The starting design was a 121-residue nanobody directed at a Dyadobacter protein containing a proteinase inhibitor I42 (chagasin) domain. It lay against the target's β-strands, mainly through its CDR2 and CDR3 loops. All structures and binding outcomes here came from computation, not measurement.

Target: MKKLLWISLIVLALSTCKCATSKGRHKVVILEKSETTVALRNGSSLIVKLPLQAGTGYDWTLDKGKSQIEEISSSTQKTEKKDLPGGKMIKTFTLRTTKAMGEDVLTFNLSRSFEKGPAAETRILNVIIEP

Starting nanobody: QVQLVETGGGLVQPGGSLRLSCAASGFDFGRRIMGWARQVPGKGLEWVSYILPLGTARYQDSVKGRFTISRDNAKSTVYLQMNSLKPEDTAVYYCATRPVDDGDIGGFESWGQGTQVTVSS

The predicted pose of the binder on its target:
Amino acid sequence: MKKLLWISLIVLALSTCKCATSKGRHKVVILEKSETTVALRNGSSLIVKLPLQAGTGYDWTLDKGKSQIEEISSSTQKTEKKDLPGGKMIKTFTLRTTKAMGEDVLTFNLSRSFEKGPAAETRILNVIIEP
Amino acid sequence: QVQLVETGGGLVQPGGSLRLSCAASGFDFGRRIMGWARQVPGKGLEWVSYILPLGTARYQDSVKGRFTISRDNAKSTVYLQMNSLKPEDTAVYYCATRPVDDGDIGGFESWGQGTQVTVSS
């Protein structure tokens, strides 16, 4: 089926994926599909990475709706070592769970700040928080 | 062994309603994501709706506001209430399940045999 592609977690390239040395757990999600689910344990941080194209004016924004998950920070960085104009970038959201268990829906919208109307693309991340 | 059995399909007039049921066995239903997909004539298989273990539901745009997915974990059953049916909703409807794990929602692993829904004058 065309939509059965699984996104593999890329751990080796990111030193931030080591959870064993701190009290907080964290999970990294590379959000490339329109509807994705992640399971977290209570007390985890959630790091969401979304591909972004430099030089287009597009940026990802988080609409958390009624979710109890809080945005701690966001940043954008290049994915290539070369400093090329218009290269690939990653938008990273660092989020924190604020409840012991439940289900939340996070909506990420791709848009340009100067454009009105619906987002050019929307990606949904369902978050299941387990005790 | 995982089993999913759909019932409730049939012939209905445009604007009518049907309620599909999917009885599940052979797995821990309360810890699974349940969903509905459909095979529309002349198109491929497309997802319709899915529901998380605690009841959070998602819908494809073409059925929002007309279809409602629900689950009864005590009865190991997922439902699809279909209102305001259109001829375009004619399809074989499949119940599906997948574990709660990381991944896109299109990763359903087990499927029922399907039930025919026909919306026609």
């Amino acid at each position: 089926m065309k939509k059965l592609l699984w996104i593999s977690l890329i751990v080796l390239a990111l030193s931030t994926c080591k959870c064993a040395t701190s009290k907080g757990r964290h999970k990294v999600v590379i959000l490339e599909k329109s509807e994705t689910t992640v399971a977290l344990r209570n007390g985890s941080s959630l790091i969401v990475k979304l591909p972004l194209q430099a030089g287009t004016g597009y940026d990802w924004t988080l609409d958390k709706g009624k979710s109890q998950i809080e945005e701690i920070s966001s940043s954008t960085q290049k994915t290539e070592k070369k400093d090329l104009p218009g290269g690939k970038m990653i938008k990273t959201f660092t989020l924190r769970t604020t409840k012991a268990m439940g289900e939340d829906v996070l909506t990420f919208n791709l848009s340009r700040s100067f454009e009105k109307g619906p987002a050019a693309e929307t990606r949904i991340l369902n978050v299941i928080i387990e005790p | 062994q995982v089993q999913l059995v759909e019932t409730g399909g049939g012939l209905v007039q445009p604007g009518g309603s049907l309620r599909l049921s999917c009885a599940a066995s052979g797995f821990d239903f309360g810890r699974r994501i349940m969903g509905w997909a459909r095979q529309v004539p002349g198109k491929g298989l497309e997802w319709v709706s899915y529901i998380l273990p605690l009841g959070t539901a998602r819908y494809q745009d073409s059925v929002k506001g007309r279809f409602t997915i629900s689950r009864d974990n005590a009865k190991s059953t997922v439902y699809l209430q279909m209102n305001s049916l259109k001829p375009e909703d004619t399809a074989v409807y499949y119940c599906a399940t997948r574990p709660v794990d990381d991944g896109d929602i299109g990763g359903f692993e087990s499927w029922g045999q399907g039930t025919q829904v026909t919306v026609s004058s």

Numbering runs sequentially along each chain, not by an antibody scheme, and residues are the binder's unless marked as the target's. In CDR3, Gly103 and Ile105 paired backbone to backbone with target Thr37 and Glu35. Framework Trp47 and CDR2's Tyr50 and Arg58 also met target Glu35, while the tip of CDR2 held target Glu103. Each trial modified the incumbent, the best design so far.

## Trial 1

In L54M/D101N/G107A, the original Leu54 lay against target Gly102 and Glu103, Asp101 grazed target Thr37, and Gly107 had no lasting contact. The prediction was a gain in affinity, making this the incumbent. Met54 kept leucine's contacts, including a backbone hydrogen bond to target Glu103, and the other positions gained none, so the contacts did not explain the improvement.

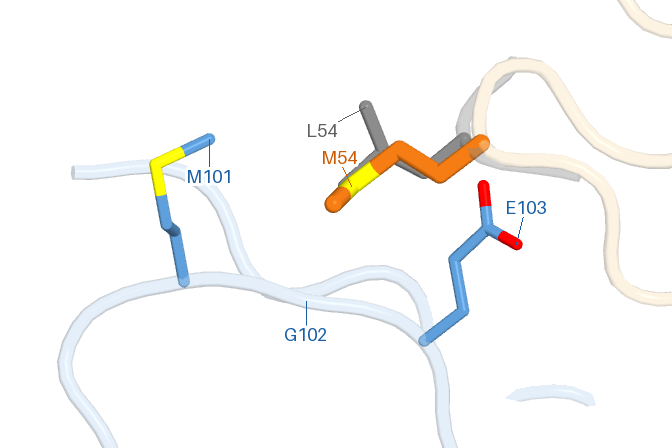
L54M beside target Met101, Gly102 and Glu103, with the old side chain gray, the new one orange and target residues blue. The close-ups each come from a single predicted structure, whose polar contacts are dashed; some don't hold up in repeat predictions, and the text doesn't count them.

## Trial 2

L52E/R58N/G103N replaced Leu52, which rested on target Glu103, Asn126 and Ile128; Arg58, which salt-bridged target Glu35 and touched target Ile124; and backbone-paired Gly103. Predicted engagement was severely impaired. No reliable pose emerged. Placing a carboxylate beside target Glu103 and removing a salt bridge were both plausible costs.

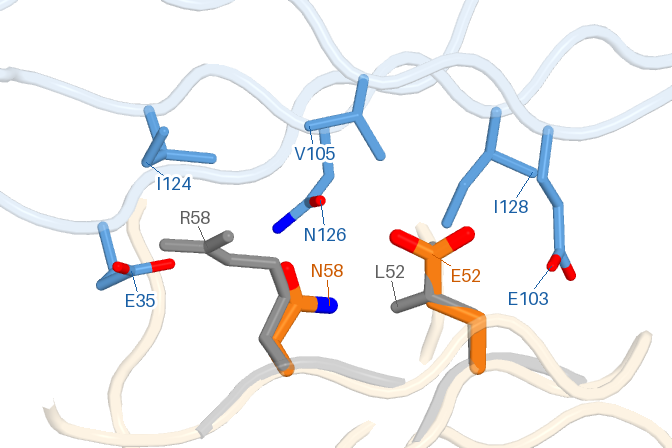
L52E/R58N overlaid on the incumbent's pose, near target Glu35, Glu103 and Ile128.

## Trial 3

L52N/D102V/D104R changed Leu52 again, along with Asp104, which touched target Lys33, and Asp102, which salt-bridged target Lys27, touched target Val38 and hydrogen-bonded to target Ala39's backbone. The changes appeared to weaken modelled binding greatly. The nanobody's placement became uncertain, perhaps because two acids facing lysines were gone, or because asparagine packed poorly.

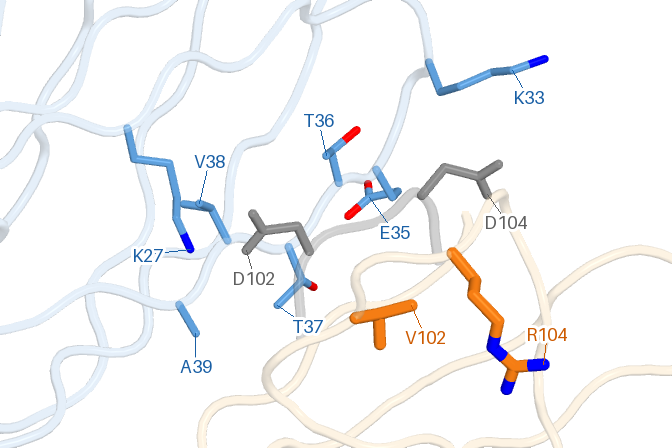
D102V/D104R overlaid on the incumbent's pose, near target Lys27, Lys33 and Val38.

## Trial 4

D28T/R98G/N101D altered two residues without stable target contacts, plus Asn101, which brushed target Thr37. Predicted affinity fell below the incumbent's. Asp101 took over the salt bridge to target Lys27, and Asp102 lost both that residue and target Val38, although CDR2 gained contacts. Removing Arg98 may have loosened CDR3, but this was not tested alone.

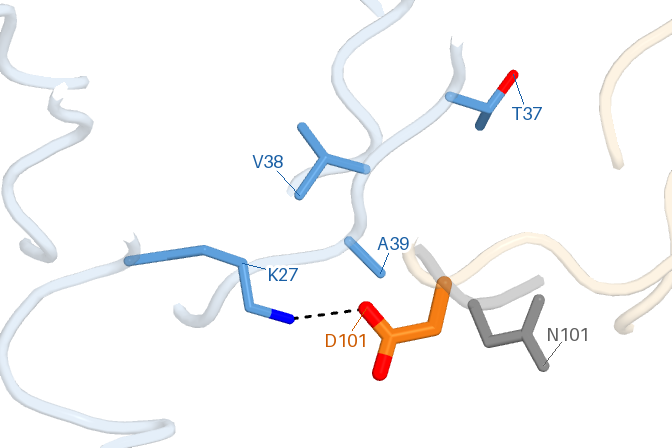
N101D near target Lys27, Thr37 and Val38.

## Trial 5

I33Y/Y50I changed Ile33, which leaned on target Thr37, and Tyr50, which packed against and hydrogen-bonded to target Glu35 and Asn126. This variant was predicted to bind far less tightly. It had no dependable pose. Isoleucine cannot make those side-chain hydrogen bonds, and tyrosine may have crowded position 33.

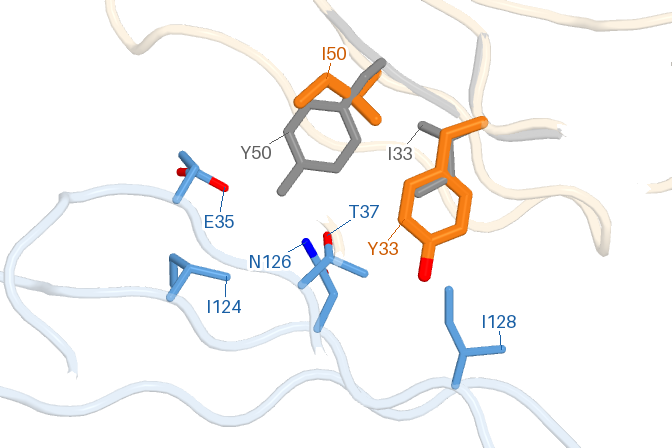
I33Y/Y50I overlaid on the incumbent's pose, near target Glu35, Thr37 and Asn126.

## Trial 6

L52Q/G55Y/N101F replaced the well-packed Leu52 and two marginal contacts, Gly55 by target Glu103 and Asn101 by target Thr37. The computed result was a large loss of affinity. No trustworthy complex formed. Glutamine made a nonpolar contact polar, and tyrosine may have strained a turn suited to glycine.

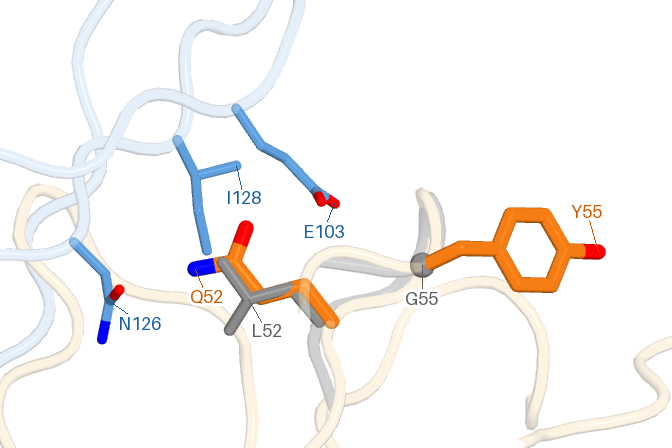
L52Q/G55Y overlaid on the incumbent's pose, near target Glu103, Asn126 and Ile128.

## Trial 7

I33M/Y50R/L52K changed three residues that together spanned target Thr37, Glu35, Asn126 and Ile128. With these changes, engagement was expected to suffer badly. The model found no convincing arrangement. Despite the nearby target glutamates, long cationic side chains probably could not replace the fit of tyrosine and leucine.

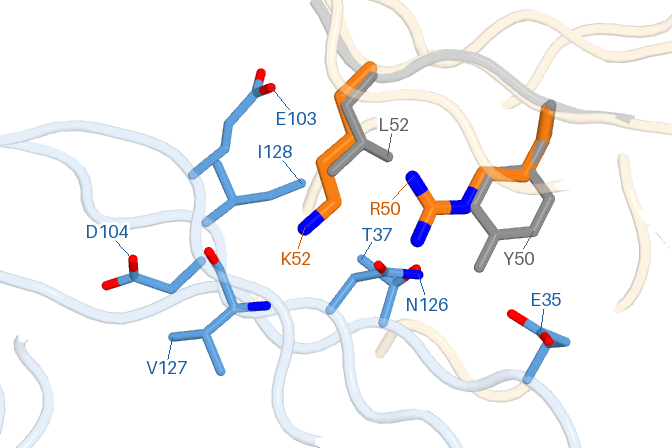
Y50R/L52K overlaid on the incumbent's pose, near target Glu35, Glu103 and Asn126.

## Trial 8

N101D/D104W revisited Asn101, at the edge of target Thr37, and Asp104, against target Lys33. The pair appeared to leave predicted binding about the same, and the incumbent stayed. Asp101 made a backbone hydrogen bond to target Thr37, while Trp104 still lay against the lysine. That suggested position 104 did not require a negative charge.

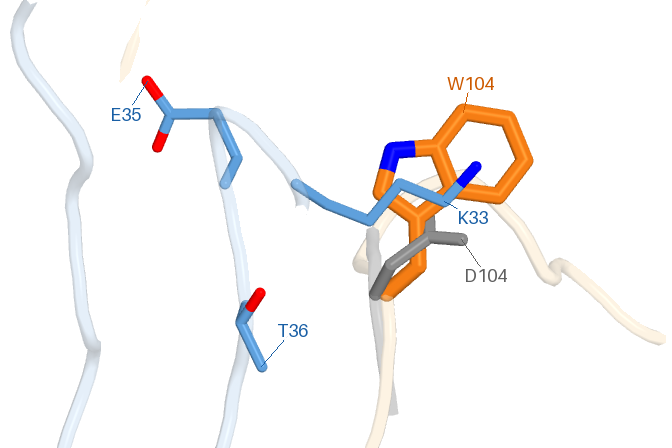
D104W near target Lys33, Glu35 and Thr36.

## Trial 9

L52Y/R58I/D104S replaced Leu52 over target Ile128, Arg58 at target Glu35, and Asp104 at target Lys33. Computed affinity was greatly diminished. The pose could not be established. Since position 104 had accepted a very different residue, the likelier problems were tyrosine's bulk or the missing arginine salt bridge.

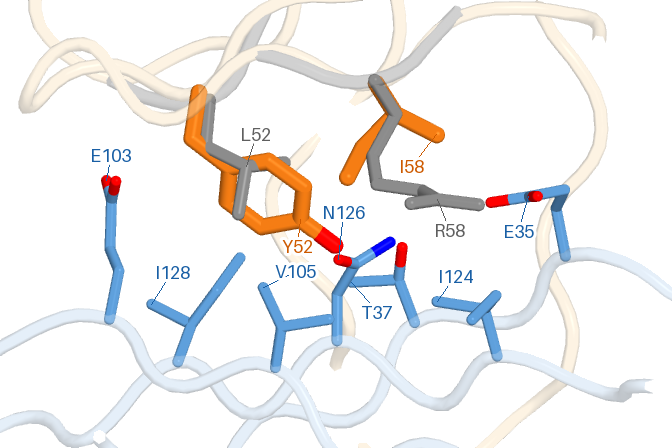
L52Y/R58I overlaid on the incumbent's pose, near target Glu35, Ile124 and Ile128.

## Trial 10

P53R/G103T changed Pro53, which only skimmed target Glu103, and Gly103, paired with target Thr37. The variant was modelled as a much weaker binder. It lacked a credible pose. Both proline and glycine have unusual backbone preferences, so either change could have reshaped its loop.

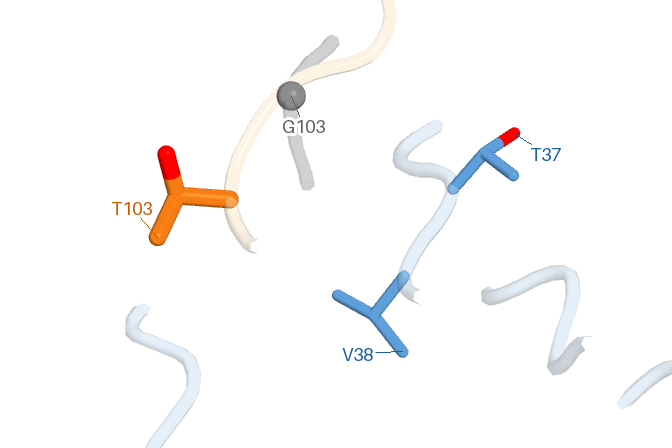
G103T beside target Thr37 and Val38.

## Trial 11

M54Y/I105S replaced Met54, on target Gly102 and Glu103, and Ile105, which packed and backbone-paired with target Glu35. The prediction was a loss of affinity. Tyr54 additionally reached target Met101 and Ile128, but the pose shifted, and Ser105 and Trp47 both let go of target Glu35. Gains at one end apparently failed to offset losses at the other.

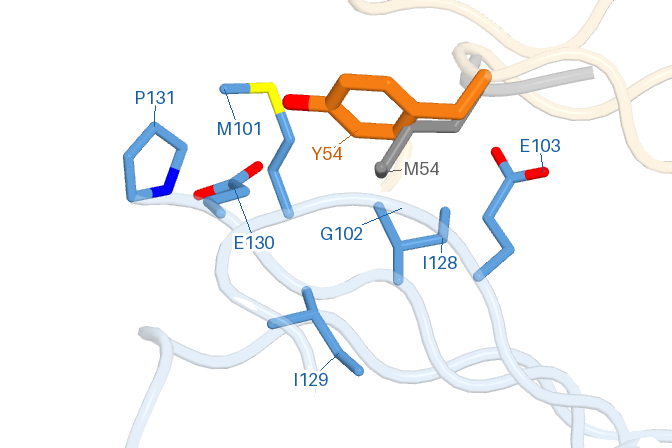
M54Y near target Met101, Glu103 and Ile128, with the old binder overlaid on the new pose.

## Trial 12

R32Y/M54F/N101D changed Arg32, which had no regular target partner, Met54 at the CDR2 tip by target Glu103, and Asn101 by target Thr37. Predicted engagement dropped sharply. Phe54 added target Met101 and Ile128, and Arg31 salt-bridged target Glu130. However, as with Tyr54, Trp47 left target Glu35 and Tyr50 stopped packing on target Asn126. An aromatic at 54 may have pulled the nanobody away from these contacts.

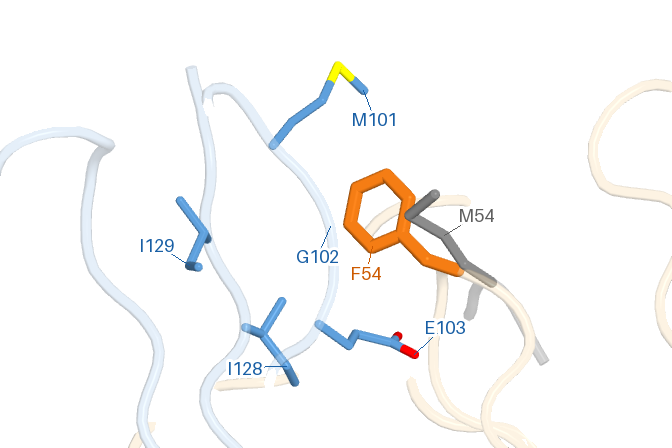
M54F near target Met101, Glu103 and Ile128.

## Trial 13

T56M/V100G/I105D replaced Thr56, hydrogen-bonded to target Glu103 through backbone and side chain; Val100, against target Ile128; and Ile105, against target Glu35. The changes appeared to damage computed binding severely. No pose was well supported. A hydroxyl and a hydrophobic contact were removed, and Asp105 would probably have repelled target Glu35.

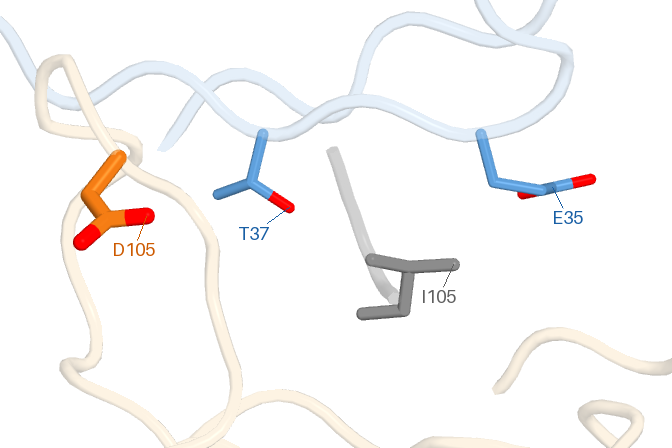
I105D overlaid on the incumbent's pose, near target Glu35 and Thr37.

## Trial 14

I105V/G106P changed Ile105, on target Glu35, and its neighbour Gly106, which had no persistent contact. Predicted affinity improved, and this became the incumbent. Val105 kept the backbone pairing and packed against target Glu35, Thr36 and Thr37. Pro106 also met target Glu35, although Tyr50 lost its packing on target Asn126. Valine favors extended backbones and proline restricts motion, so together they may have steadied the pairing.

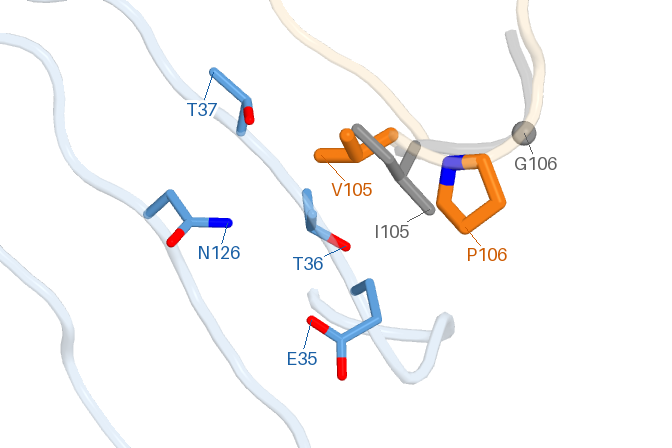
I105V/G106P beside target Glu35, Thr36 and Thr37.

## Trial 15

T56N/D102Y altered Thr56, bonded to target Glu103, and Asp102, which held target Lys27, Val38 and Ala39. This variant was expected to bind far more weakly than the incumbent. Its position was unresolved. Tyrosine could not keep the salt bridge, and asparagine may have missed threonine's hydrogen-bond geometry.

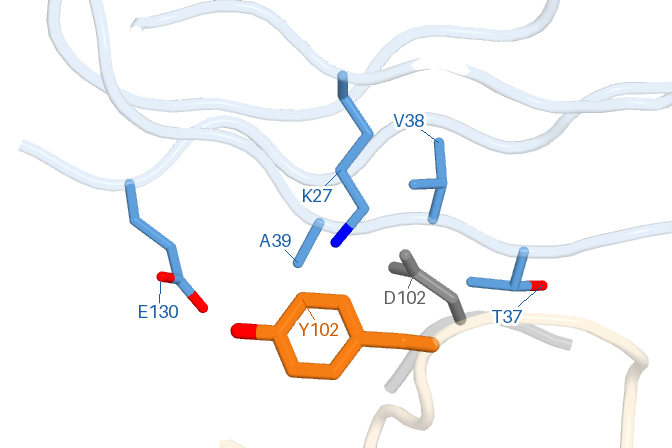
D102Y near target Lys27, Val38 and Ala39.

## Trial 16

D102E/G103Y/D104W rewrote the CDR3 stretch touching target Lys27, Thr37 and Lys33, respectively. The model indicated a steep loss of affinity. Glu102 kept the salt bridge and Trp104 its contact, but the pose moved. Tyr103 turned to target Val28 and Val29, and the backbone pairings at both 103 and 105 disappeared. Trp104 had been tolerated earlier, which pointed toward the bulky tyrosine or the longer acid.

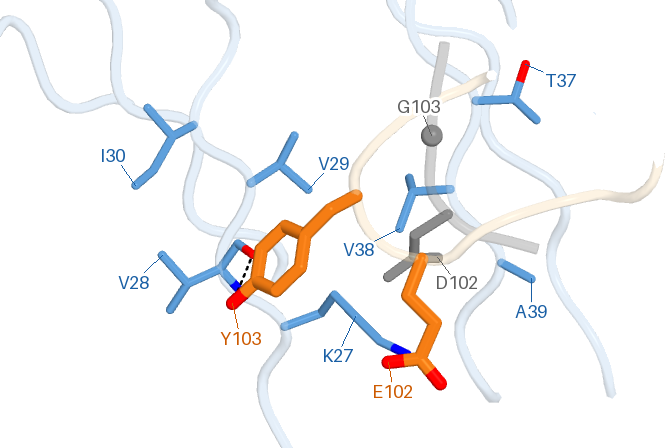
D102E/G103Y near target Lys27, Val28, Val29 and Thr37.

## Trial 17

I33F/Y50H/L52I changed Ile33 on target Thr37, Tyr50 bonded to target Glu35 and Asn126, and Leu52 on target Glu103, Asn126 and Ile128. Engagement was predicted to be much poorer. No clear pose resulted. Each replacement kept some of the original chemistry, suggesting that exact shape mattered somewhere in this cluster.

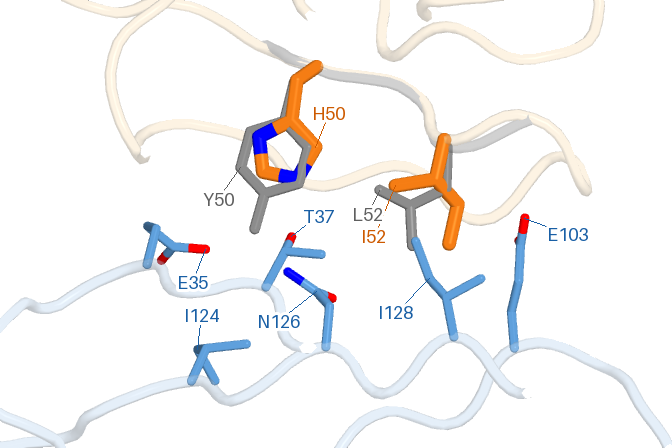
Y50H/L52I overlaid on the incumbent's pose, near target Glu35, Asn126 and Ile128.

## What the target wants

The best design combined L54M/D101N/G107A from trial 1 with I105V/G106P from trial 14. It had a confidently modelled interface and was predicted to bind far better than the start.

Final nanobody: QVQLVETGGGLVQPGGSLRLSCAASGFDFGRRIMGWARQVPGKGLEWVSYILPMGTARYQDSVKGRFTISRDNAKSTVYLQMNSLKPEDTAVYYCATRPVNDGDVPAFESWGQGTQVTVSS

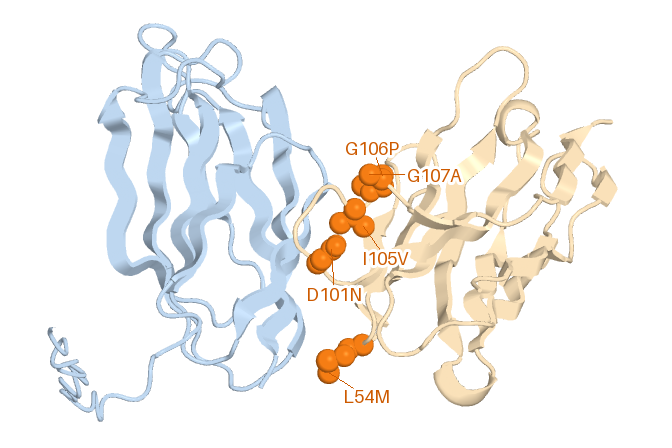
The final complex, with the target pale blue, the binder pale orange and side chains that differ from the start as orange spheres.

The predictions favored backbone pairing along target Glu35 to Thr37, with glycine at 103, a compact branched hydrophobe at 105 and proline at 106. Target Glu35 was the hub, also meeting Trp47, Tyr50's hydroxyl and Arg58's positive charge. Elsewhere they favored a short acid at 102 for target Lys27, a hydroxyl at 56 and flexible methionine at 54 for target Glu103, and aliphatic packing from Leu52 and Val100 on target Ile128 and Ile33 on target Thr37. Positions 101 and 104 looked more permissive.

The predictions disfavored aromatics at 54, polar residues at 105, and every variant that replaced Ile33, Tyr50, Leu52, Thr56, Arg58, Asp102 or Gly103. Because changes always came in groups, these individual preferences remain inferences. Overall, the modelled target favored modest changes that preserved the backbone pairing over larger side chains that gained contacts at its expense.